Antibody edits against a DUF2442 domain-containing protein from Tepidiphilus

This site set acidic and basic side chains beside exposed hydrophobic ones, so a binder had to accommodate charge while covering nonpolar surface. All structures and binding effects here, however plausible, were computed rather than measured.

Target: MEITEESFIQAQQRMEELRQRGHAICAHYDPAKNRIVIGLNTGMEISFPPDRVPGLGDATAEELAAIEISPSGLGLHWPRRDVDLFLPAVLQGEFGSRTALIHG

Starting antibody Fv: VH: EVKLVESGGGLVQPGGSLSLSCAASGFTFSDYRMTWVRQPPGKALEWLALIRDEDRDYTTEYSASVKGRFTISRDNSQSILYLQMNALRAEDSATYYCTRPGRFMYASAYWGQGTTLTVSS VL: DIQMTQSPASLSVSVGETVTITCRATKNISYYLAWYQQKQGRSPQLLVYAAILLEDGVPSRFSGSGSGTQFSLRINSLQSEDFGNYYCQHADSKSMTFGGGTKLEIK

Here is the predicted structure of the unmutated complex.
């Protein structure tokens, strides 16, 4: 049985469904409050302190301010710290691998 | 278009040294972290080392199994990744792969075809 | 330290069957898990990243599920090209750990 275009389209639709439930459209670091702030497509704004994220607790304000959002909006990347964060996990209160916390 | 080609494997006596190379093409080499992974014959994959990109000042990490004996390095002008291996042991016999990450979450999306090291007396 | 326990170690199955391979982490690793396929004599290929997202070009008969400490890779309607070894892997900014692998053989 041939793998169809419908199967490929279904994979793309699963990604888009995840994006519709919440993806990042903007991100910044607020140095006055020491919080990472993420604006979502849903109109909601979430924030959390950098020390919740493995690898960011000892980062400088300049390093924290350098945030990249992946094309899908599901990934957050701090290039100066080599930290990747999966936004769907953050929305569930999970801020990266527990192994990185042990190393931090 | 991304291409990774390992070389430098061979036969070495216990206690010997060998340097592996990985030639990279099809991407801006200095923008990416790179890793070495090995696989002993018939056994599981084992991560060895990583070296970060230019923006992370090429910092490195090692697995406990090779720390102190192996050194990862890179030549960004030639787009070559290196693994210097010293104090080789029989358990270091394996196929060695270089890898580059993909989208995000550190997964290795690109692998070379591997080069084989045999350590025997 | 994170250990990844993968099961089963091997399976003998027929083309057209559905299989599930599991991977367990000794600590909560959130979604920081990948799945790889390695065919005989070839390099590994990435199938799934972020535990649940398919790499481009991977057939939709593959799916990843789970988070935290338990993860699964499912292959629906197994094809002849799917036989080989499968590995799970935890990775973060500082290290990587592979599971022990699962050998999938033709019955």
């Amino acid at each position: 049985m041939e793998i169809t275009e419908e199967s490929f389209i279904q994979a793309q639709q699963r990604m888009e469904e995840l994006r519709q439930r919440g993806h990042a459209i903007c991100a910044h670091y607020d140095p006055a409050k020491n919080r990472i702030v993420i604006g979502l497509n849903t109109g909601m704004e979430i924030s959390f302190p950098p020390d919740r994220v493995p690898g960011l607790g000892d980062a400088t304000a300049e390093e924290l301010a350098a945030i990249e959002i992946s094309p899908s909006g599901l990934g957050l990347h701090w290039p100066r710290r080599d930290v990747d964060l999966f936004l769907p996990a953050v929305l569930q209160g999970e801020f990266g691998s527990r192994t990185a916390l042990i190393h931090g | 278009e991304v291409k990774l080609v390992e070389s430098g494997g061979g036969l070495v006596q216990p206690g010997g040294s060998l340097s592996l190379s990985c030639a990279a093409s099809g991407f801006t080499f200095s923008d990416y972290r790179m890793t070495w992974v090995r696989q002993p014959p018939g056994k599981a994959l084992e991560w060895l080392a990583l070296i970060r990109d230019e923006d992370r000042d090429y910092t490195t990490e090692y697995s406990a199994s090779v720390k102190g004996r192996f050194t990862i390095s890179r030549d960004n002008s030639q787009s070559i990744l290196y693994l210097q291996m010293n104090a080789l042991r029989a358990e270091d016999s394996a196929t060695y792969y270089c890898t580059r990450p993909g989208r995000f979450m550190y997964a290795s999306a690109y692998w070379g075809q591997g080069t084989t090291l045999t350590v025997s007396s | 330290d994170i250990q990844m326990t993968q099961s089963p170690a091997s399976l003998s199955v027929s083309v057209g069957e559905t299989v599930t391979i599991t991977c367990r982490a000794t600590k909560n690793i959130s979604y920081y898990l990948a799945w790889y396929q390695q065919k005989q004599g070839r390099s590994p290929q990435l199938l799934v990243y972020a535990a649940i997202l398919l790499e481009d070009g991977v057939p939709s008969r593959f799916s990843g599920s789970g988070s935290g400490t338990q993860f699964s890779l499912r292959i629906n309607s197994l094809q002849s090209e799917d036989f080989g070894n499968y590995y799970c892997q935890h990775a973060d900014s500082k290290s990587m750990t592979f599971g022990g692998g699962t050998k999938l053989e033709i019955k």

Binder residues are marked HC (heavy chain) or LC (light chain) and numbered sequentially along each chain; unmarked residues are the target's. Each variant was compared with the parent sequence, the best design up to that point.

LC tyrosine 32, in CDR-L1, was changed to tryptophan. The tyrosine had hydrogen-bonded to the Asp84 backbone and contacted Gly96 and Ser97. This was likely a far poorer binder than the parent sequence. No reliable pose emerged, perhaps because the larger ring did not fit.

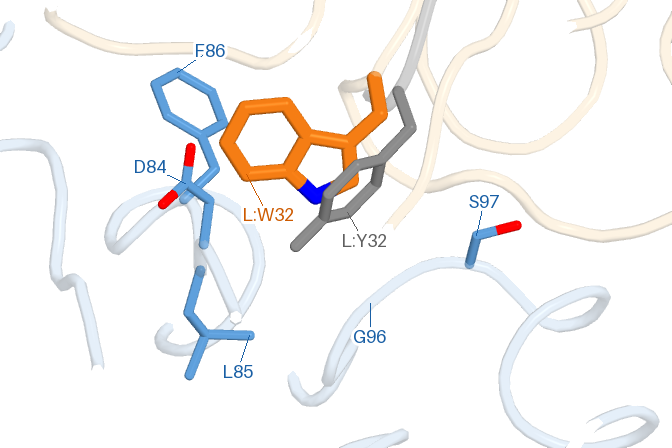
LC tyrosine 32 to tryptophan, overlaid on the parent pose near Asp84, Gly96 and Ser97, with the old side chain gray, the new orange and target residues blue. Here and below, any dashes link polar atoms that lie close in one sampled model; the text follows the consensus of the predictions, so the two can differ.

HC arginine 33, a CDR-H1 residue salt-bridged to Asp82, became isoleucine. Predicted binding trailed the parent's by a wide margin. The complex could not be modelled confidently, plausibly because a hydrocarbon side chain offered the carboxylate no partner.

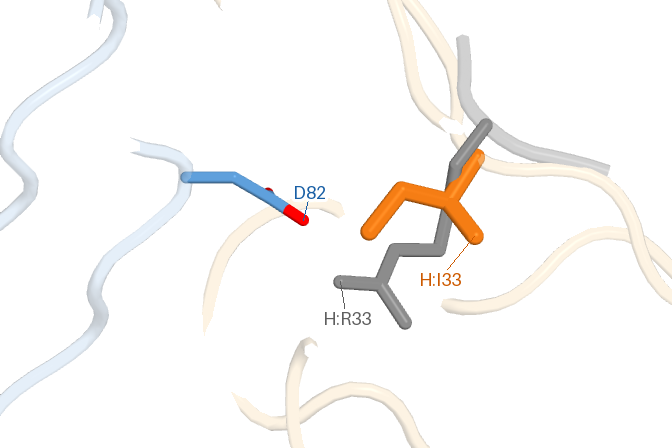
HC arginine 33 to isoleucine, overlaid on the parent pose near Asp82.

One variant combined HC methionine 105 to tryptophan, LC tyrosine 32 to asparagine and LC lysine 94 to leucine. The methionine, in CDR-H3, had covered Phe86 and bonded through its backbone to Asp84, the tyrosine had met Asp84, and the lysine had bonded to His103. Binding probably deteriorated sharply. Without a dependable pose, no single edit could be blamed.

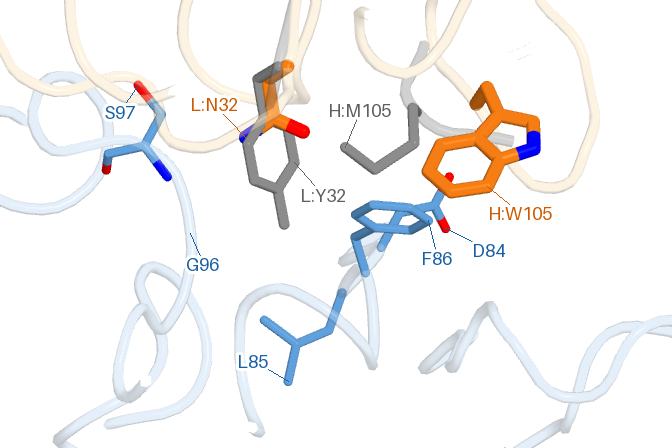
HC methionine 105 to tryptophan and LC tyrosine 32 to asparagine, overlaid on the parent pose near Asp84 and Phe86.

HC arginine 52 to leucine, LC tyrosine 32 to asparagine and LC alanine 50 to leucine replaced residues touching Asp82, Asp84 and Phe86, respectively. Set against the parent, this was a much weaker binder in the prediction. Its placement was uncertain; a lost salt bridge or crowding at Phe86 may have contributed.

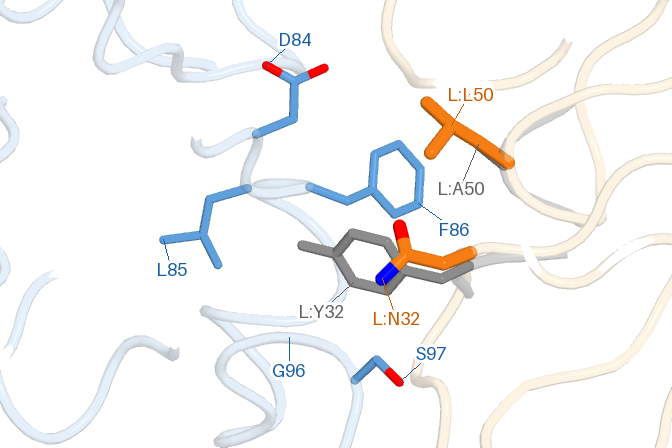
LC tyrosine 32 to asparagine and LC alanine 50 to leucine, overlaid on the parent pose near Asp84 and Phe86.

Next came HC phenylalanine 104 to tyrosine, LC isoleucine 29 to arginine and LC serine 30 to glutamate. The phenylalanine had rested on Gly75, Asp84 and Phe86, the isoleucine had grazed Ser97 and Thr99, and the serine had bonded to Glu94. These edits likely made a far poorer binder. No pose was convincing, and repulsion from Glu94 was only one possible cause.

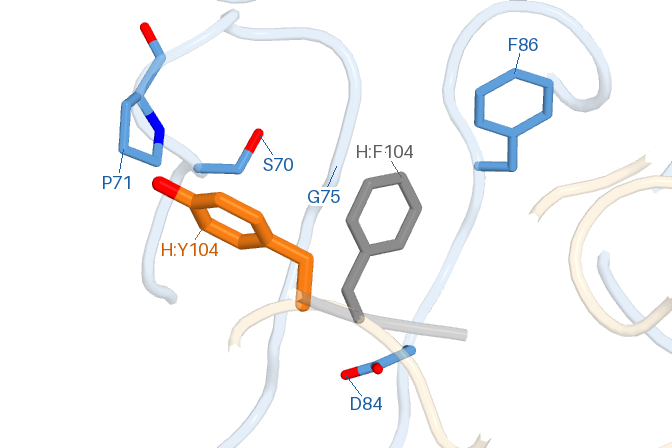
HC phenylalanine 104 to tyrosine, overlaid on the parent pose near Gly75, Asp84 and Phe86.

LC aspartate 92, which lay against Ala100 from CDR-L3, became tyrosine. Predicted binding far surpassed the parent's, and this variant became the parent sequence. The tyrosine packed against Ser97 and made backbone hydrogen bonds with Ser97 and Arg98. As the binder shifted, HC Arg33 and HC Arg52 bonded to Thr99, and the latter lost its Asp82 salt bridge. Shedding a carboxylate near an acidic surface may have mattered as much as adding the ring.

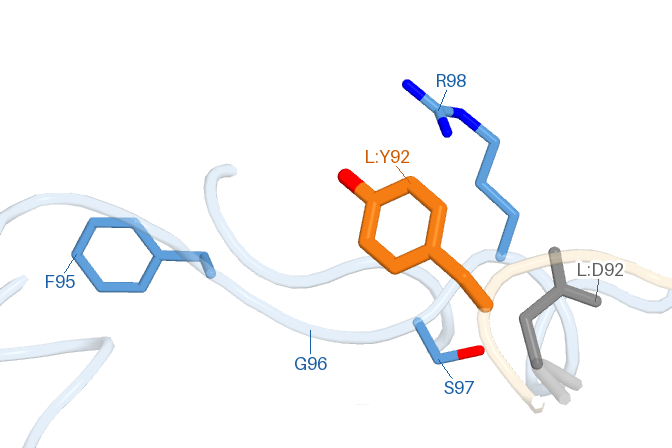
LC aspartate 92 to tyrosine near Ser97 and Arg98, with the old binder overlaid on the new pose.

HC aspartate 55 to tyrosine and HC arginine 56 to methionine, both in CDR-H2, accompanied LC tyrosine 32 to phenylalanine. The aspartate had brushed Arg80, the arginine had bonded to the Arg80 backbone beside positively charged Arg81, and the tyrosine had bonded to Asp84. Binding probably improved, and all three edits were carried forward. HC Tyr55 covered Pro79, HC Met56 lay along Arg81 and Asp82, and LC Phe32 contacted Asp84, Leu85, Ser97 and Arg98. In the shifted pose, the Thr99 bonds disappeared, HC Arg52 regained Asp82 and HC Arg103 paired with Glu68. Relief of charge repulsion plausibly helped, though no edit was isolated.

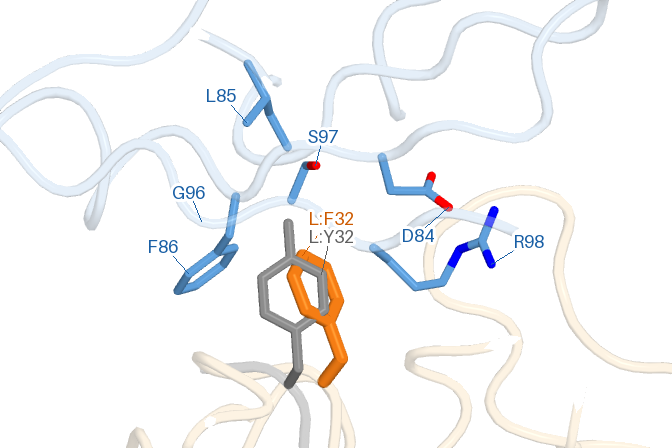
LC tyrosine 32 to phenylalanine beside Asp84, Leu85, Ser97 and Arg98.

HC arginine 52 to phenylalanine replaced a CDR-H2 salt-bridge partner of Asp82. Against the parent, the variant was predicted to be a much weaker binder. It found no trustworthy pose, suggesting that a nonpolar ring was unwelcome beside this carboxylate.

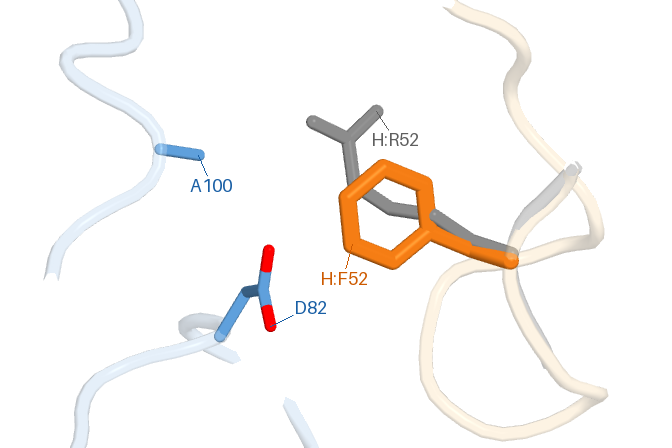
HC arginine 52 to phenylalanine, overlaid on the parent pose near Asp82.

LC phenylalanine 32 to tyrosine was combined with LC alanine 91 to glutamine and LC serine 93 to tyrosine. The phenylalanine had packed around Asp84, while the other two had only skimmed the region around Arg98. The result was likely a far poorer binder. LC Tyr32 bonded to Asp84, LC Tyr93 reached Gly55, Leu101 and Gly104, and LC Gln91 found no lasting partner. The accompanying shift broke the Glu68 salt bridge and brought HC Asp53 near Asp82, which may have outweighed the gains.

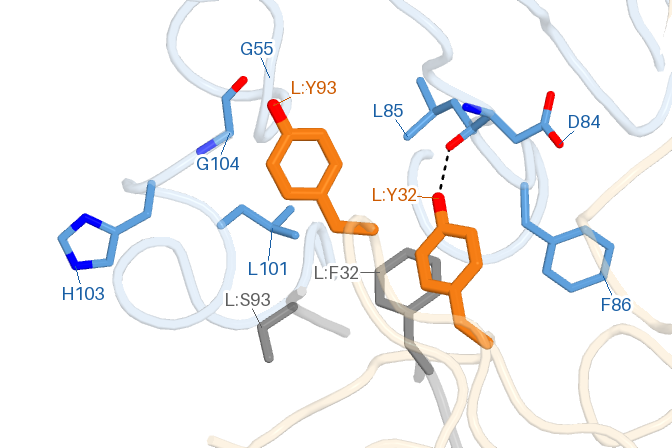
LC phenylalanine 32 to tyrosine and LC serine 93 to tyrosine, with Asp84, Gly55 and Leu101.

HC arginine 33 to lysine came with HC alanine 109 to aspartate and LC serine 30 to glycine. The arginine had paired with Asp82 close to Arg98, the alanine had no stable contact, and the serine had grazed Gly96. Predicted binding resembled that of the parent, which was retained. Lysine kept the salt bridge, apparently an adequate substitute, while the other new residues stayed clear of the target.

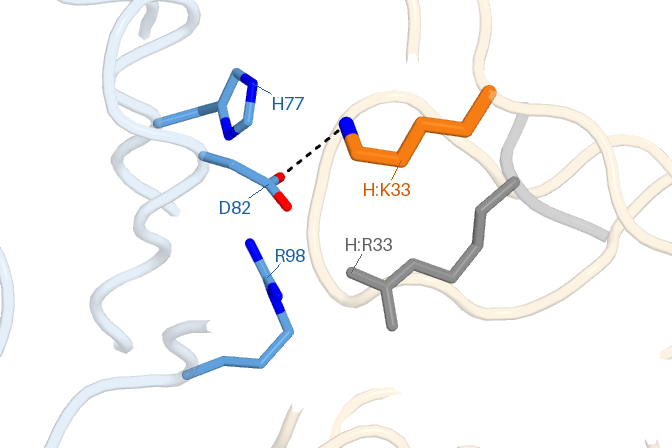
HC arginine 33 to lysine near Asp82 and Arg98.

LC alanine 91, in marginal contact with Arg98, became threonine. Binding probably persisted unchanged, and the edit was not kept. Threonine made equally little contact, and neighbouring LC Tyr92 lost a Ser97 bond and its Arg98 packing at no evident cost.

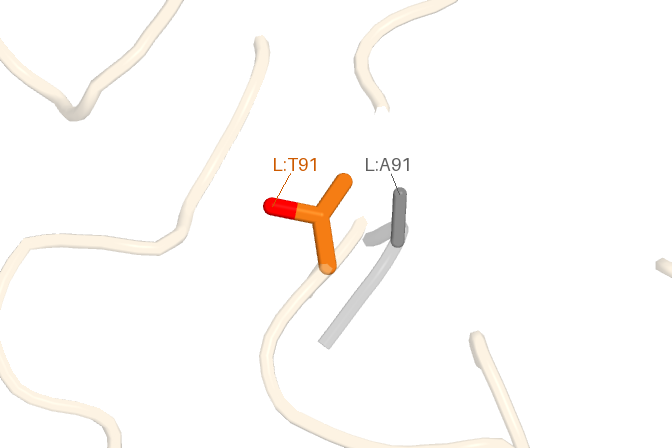
LC alanine 91 to threonine, with no target residue close enough to draw.

HC tyrosine 106 to aspartate, LC tyrosine 31 to arginine and LC phenylalanine 32 to tyrosine were made together. The first had hydrogen-bonded to Asp82, the second had covered Phe86 and Ala89, and the third had packed around Asp84. Relative to the parent, this was a much weaker predicted binder. No credible pose remained; an acid beside Asp82 and a charge on the hydrophobic patch were both suspects.

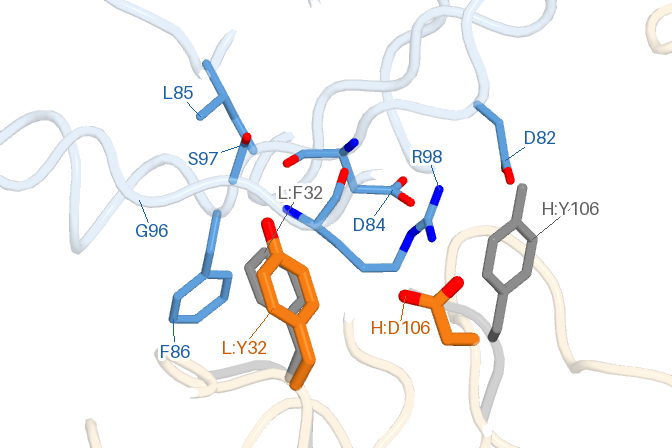
LC phenylalanine 32 to tyrosine and HC tyrosine 106 to aspartate, overlaid on the parent pose near Asp82 and Asp84.

HC phenylalanine 104 to tyrosine was joined by LC leucines 53 and 54 to isoleucine, in CDR-L2. The phenylalanine had nestled against Glu68 through Pro71, Gly75 and His77. LC Leu53 had touched Met15, Leu74 and Phe86, and LC Leu54 had touched Ala11. This was likely a far poorer binder. The tyrosine bonded to the Ile69 backbone, but the edited residues lost Gly75, Leu74 and Ala11. Looser packing may have contributed, though it hardly explained so large a drop.

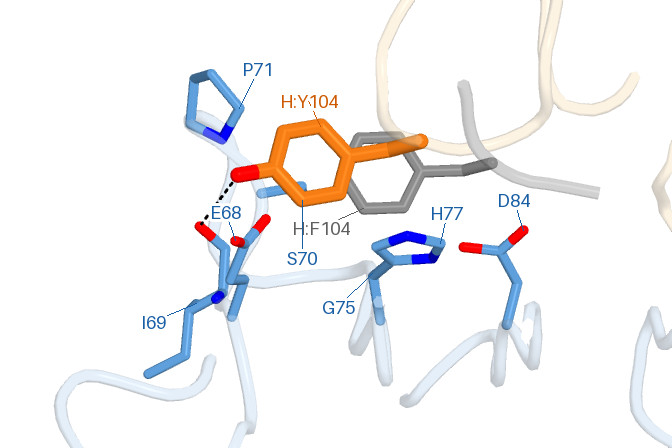
HC phenylalanine 104 to tyrosine beside Ile69, Pro71, Gly75 and His77.

Another variant carried HC arginine 33 to lysine, HC tyrosine 106 to glycine and LC tyrosine 92 to histidine. The arginine and HC tyrosine had engaged Asp82, and the LC tyrosine had lain along Ser97 and Arg98. Predicted binding surpassed the parent's, so this became the parent sequence. Lysine held the salt bridge, while glycine and histidine made no persistent contacts. LC Ser93 now bonded to Asp82 and HC Phe104 reached Leu76. Removing bulk perhaps allowed closer seating, but the credit could not be divided.

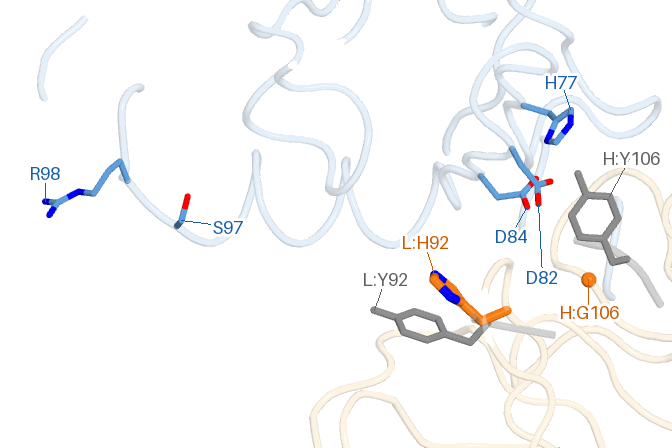
LC tyrosine 92 to histidine and HC tyrosine 106 to glycine, near Asp82, Ser97 and Arg98.

HC arginine 103 to leucine was tested with LC alanine 50 to lysine and LC aspartate 56 to serine. The arginine had paired with Glu68 and bonded through its backbone to His77, the alanine had touched Phe86, and the aspartate had no regular partner. Binding probably deteriorated greatly. The pose was unresolved, consistent with losing a salt bridge or forcing lysine against Phe86.

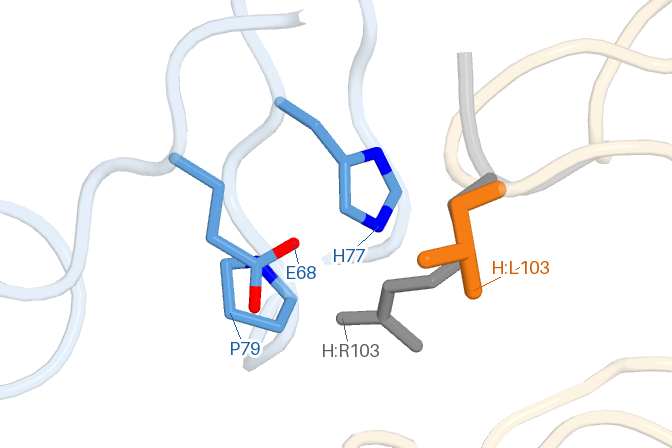
HC arginine 103 to leucine, overlaid on the parent pose near Glu68 and His77.

HC tyrosine 55 and HC methionine 56 both became tryptophan, and HC methionine 105 became asparagine. The first two had covered Pro79 through Asp82, and the third had held Asp84 and Phe86. Compared with the parent, the variant was computed to bind much more weakly. The pose moved and the tryptophans added contacts around Pro79 and Arg80, but asparagine only grazed Asp84. Uncovering Phe86 may have cost more than the rings supplied.

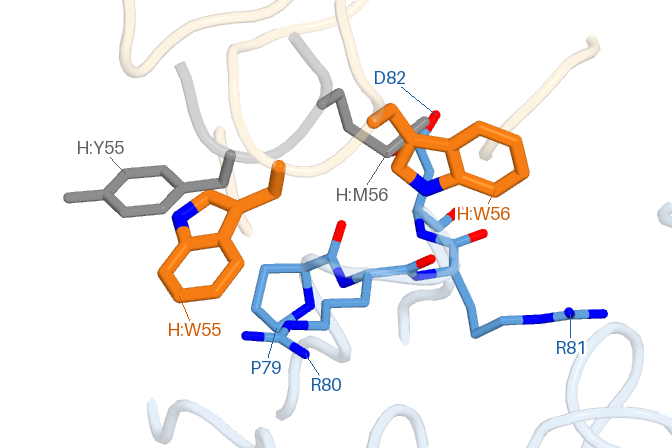
HC tyrosine 55 and HC methionine 56 to tryptophan, beside Pro79 through Asp82.

HC lysine 33, salt-bridged to Asp82, became asparagine. This was likely a poorer binder than the parent. Asparagine still hydrogen-bonded to Asp82, but the binder shifted and HC Phe104 left Pro71. A neutral polar group seemed only a partial substitute for positive charge.

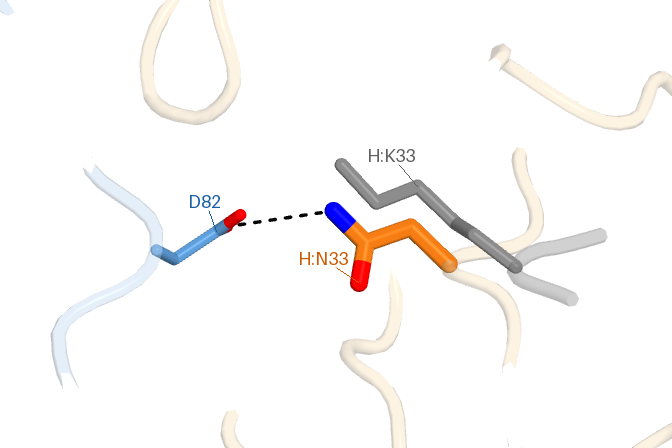
HC lysine 33 to asparagine beside Asp82.

HC tyrosine 55 to glycine, LC phenylalanine 32 to serine and LC serine 93 to isoleucine replaced contacts with Pro79, Asp84 and Asp82, respectively. Predicted binding trailed the parent's. The two small residues scarcely reached the target, and isoleucine touched Asp82 without serine's hydrogen bonds. Any of these losses could have contributed.

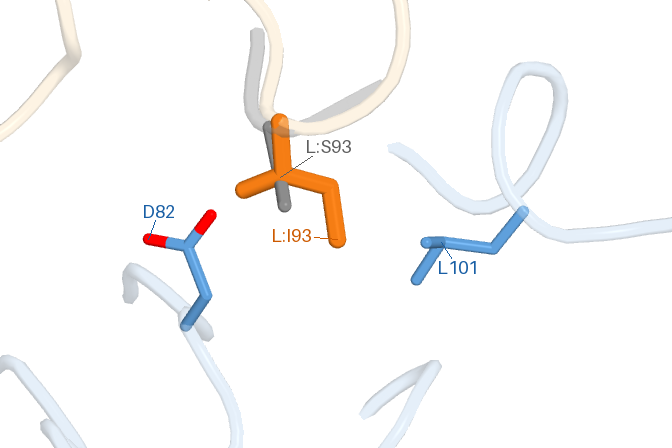
LC serine 93 to isoleucine near Asp82 and Leu101, with the old binder overlaid on the new pose.

The best design overall carried HC Lys33, HC Tyr55, HC Met56, HC Gly106, LC Phe32 and LC His92. It had a confidently modelled interface and was predicted to bind far better than the start.

Its sequence: VH: EVKLVESGGGLVQPGGSLSLSCAASGFTFSDYKMTWVRQPPGKALEWLALIRDEYMDYTTEYSASVKGRFTISRDNSQSILYLQMNALRAEDSATYYCTRPGRFMGASAYWGQGTTLTVSS VL: DIQMTQSPASLSVSVGETVTITCRATKNISYFLAWYQQKQGRSPQLLVYAAILLEDGVPSRFSGSGSGTQFSLRINSLQSEDFGNYYCQHAHSKSMTFGGGTKLEIK

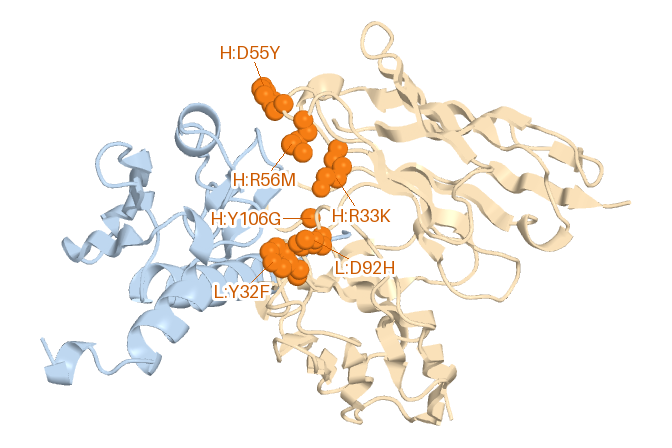
The final complex, with the target pale blue, the binder pale orange and side chains differing from the start as orange spheres.

The predictions favored surrounding Asp82 with positive charges at HC 33 and HC 52, as single edits showed, with a hydrogen bond from LC Ser93 alongside. With less certainty, since these positions changed only in combination, they favored HC Arg103 at Glu68, HC Phe104 between Glu68 and His77, and HC Tyr55 and HC Met56 along Pro79 through Asp82. The same held for covering Phe86 with HC Met105, LC Tyr31, LC Ala50 and LC Leu53. They disfavored neutral replacements for Asp82's charged partners, tryptophan at LC 32, aspartate at LC 92 and, more tentatively, charges against Phe86. Extra contacts alone did not ensure better predicted binding.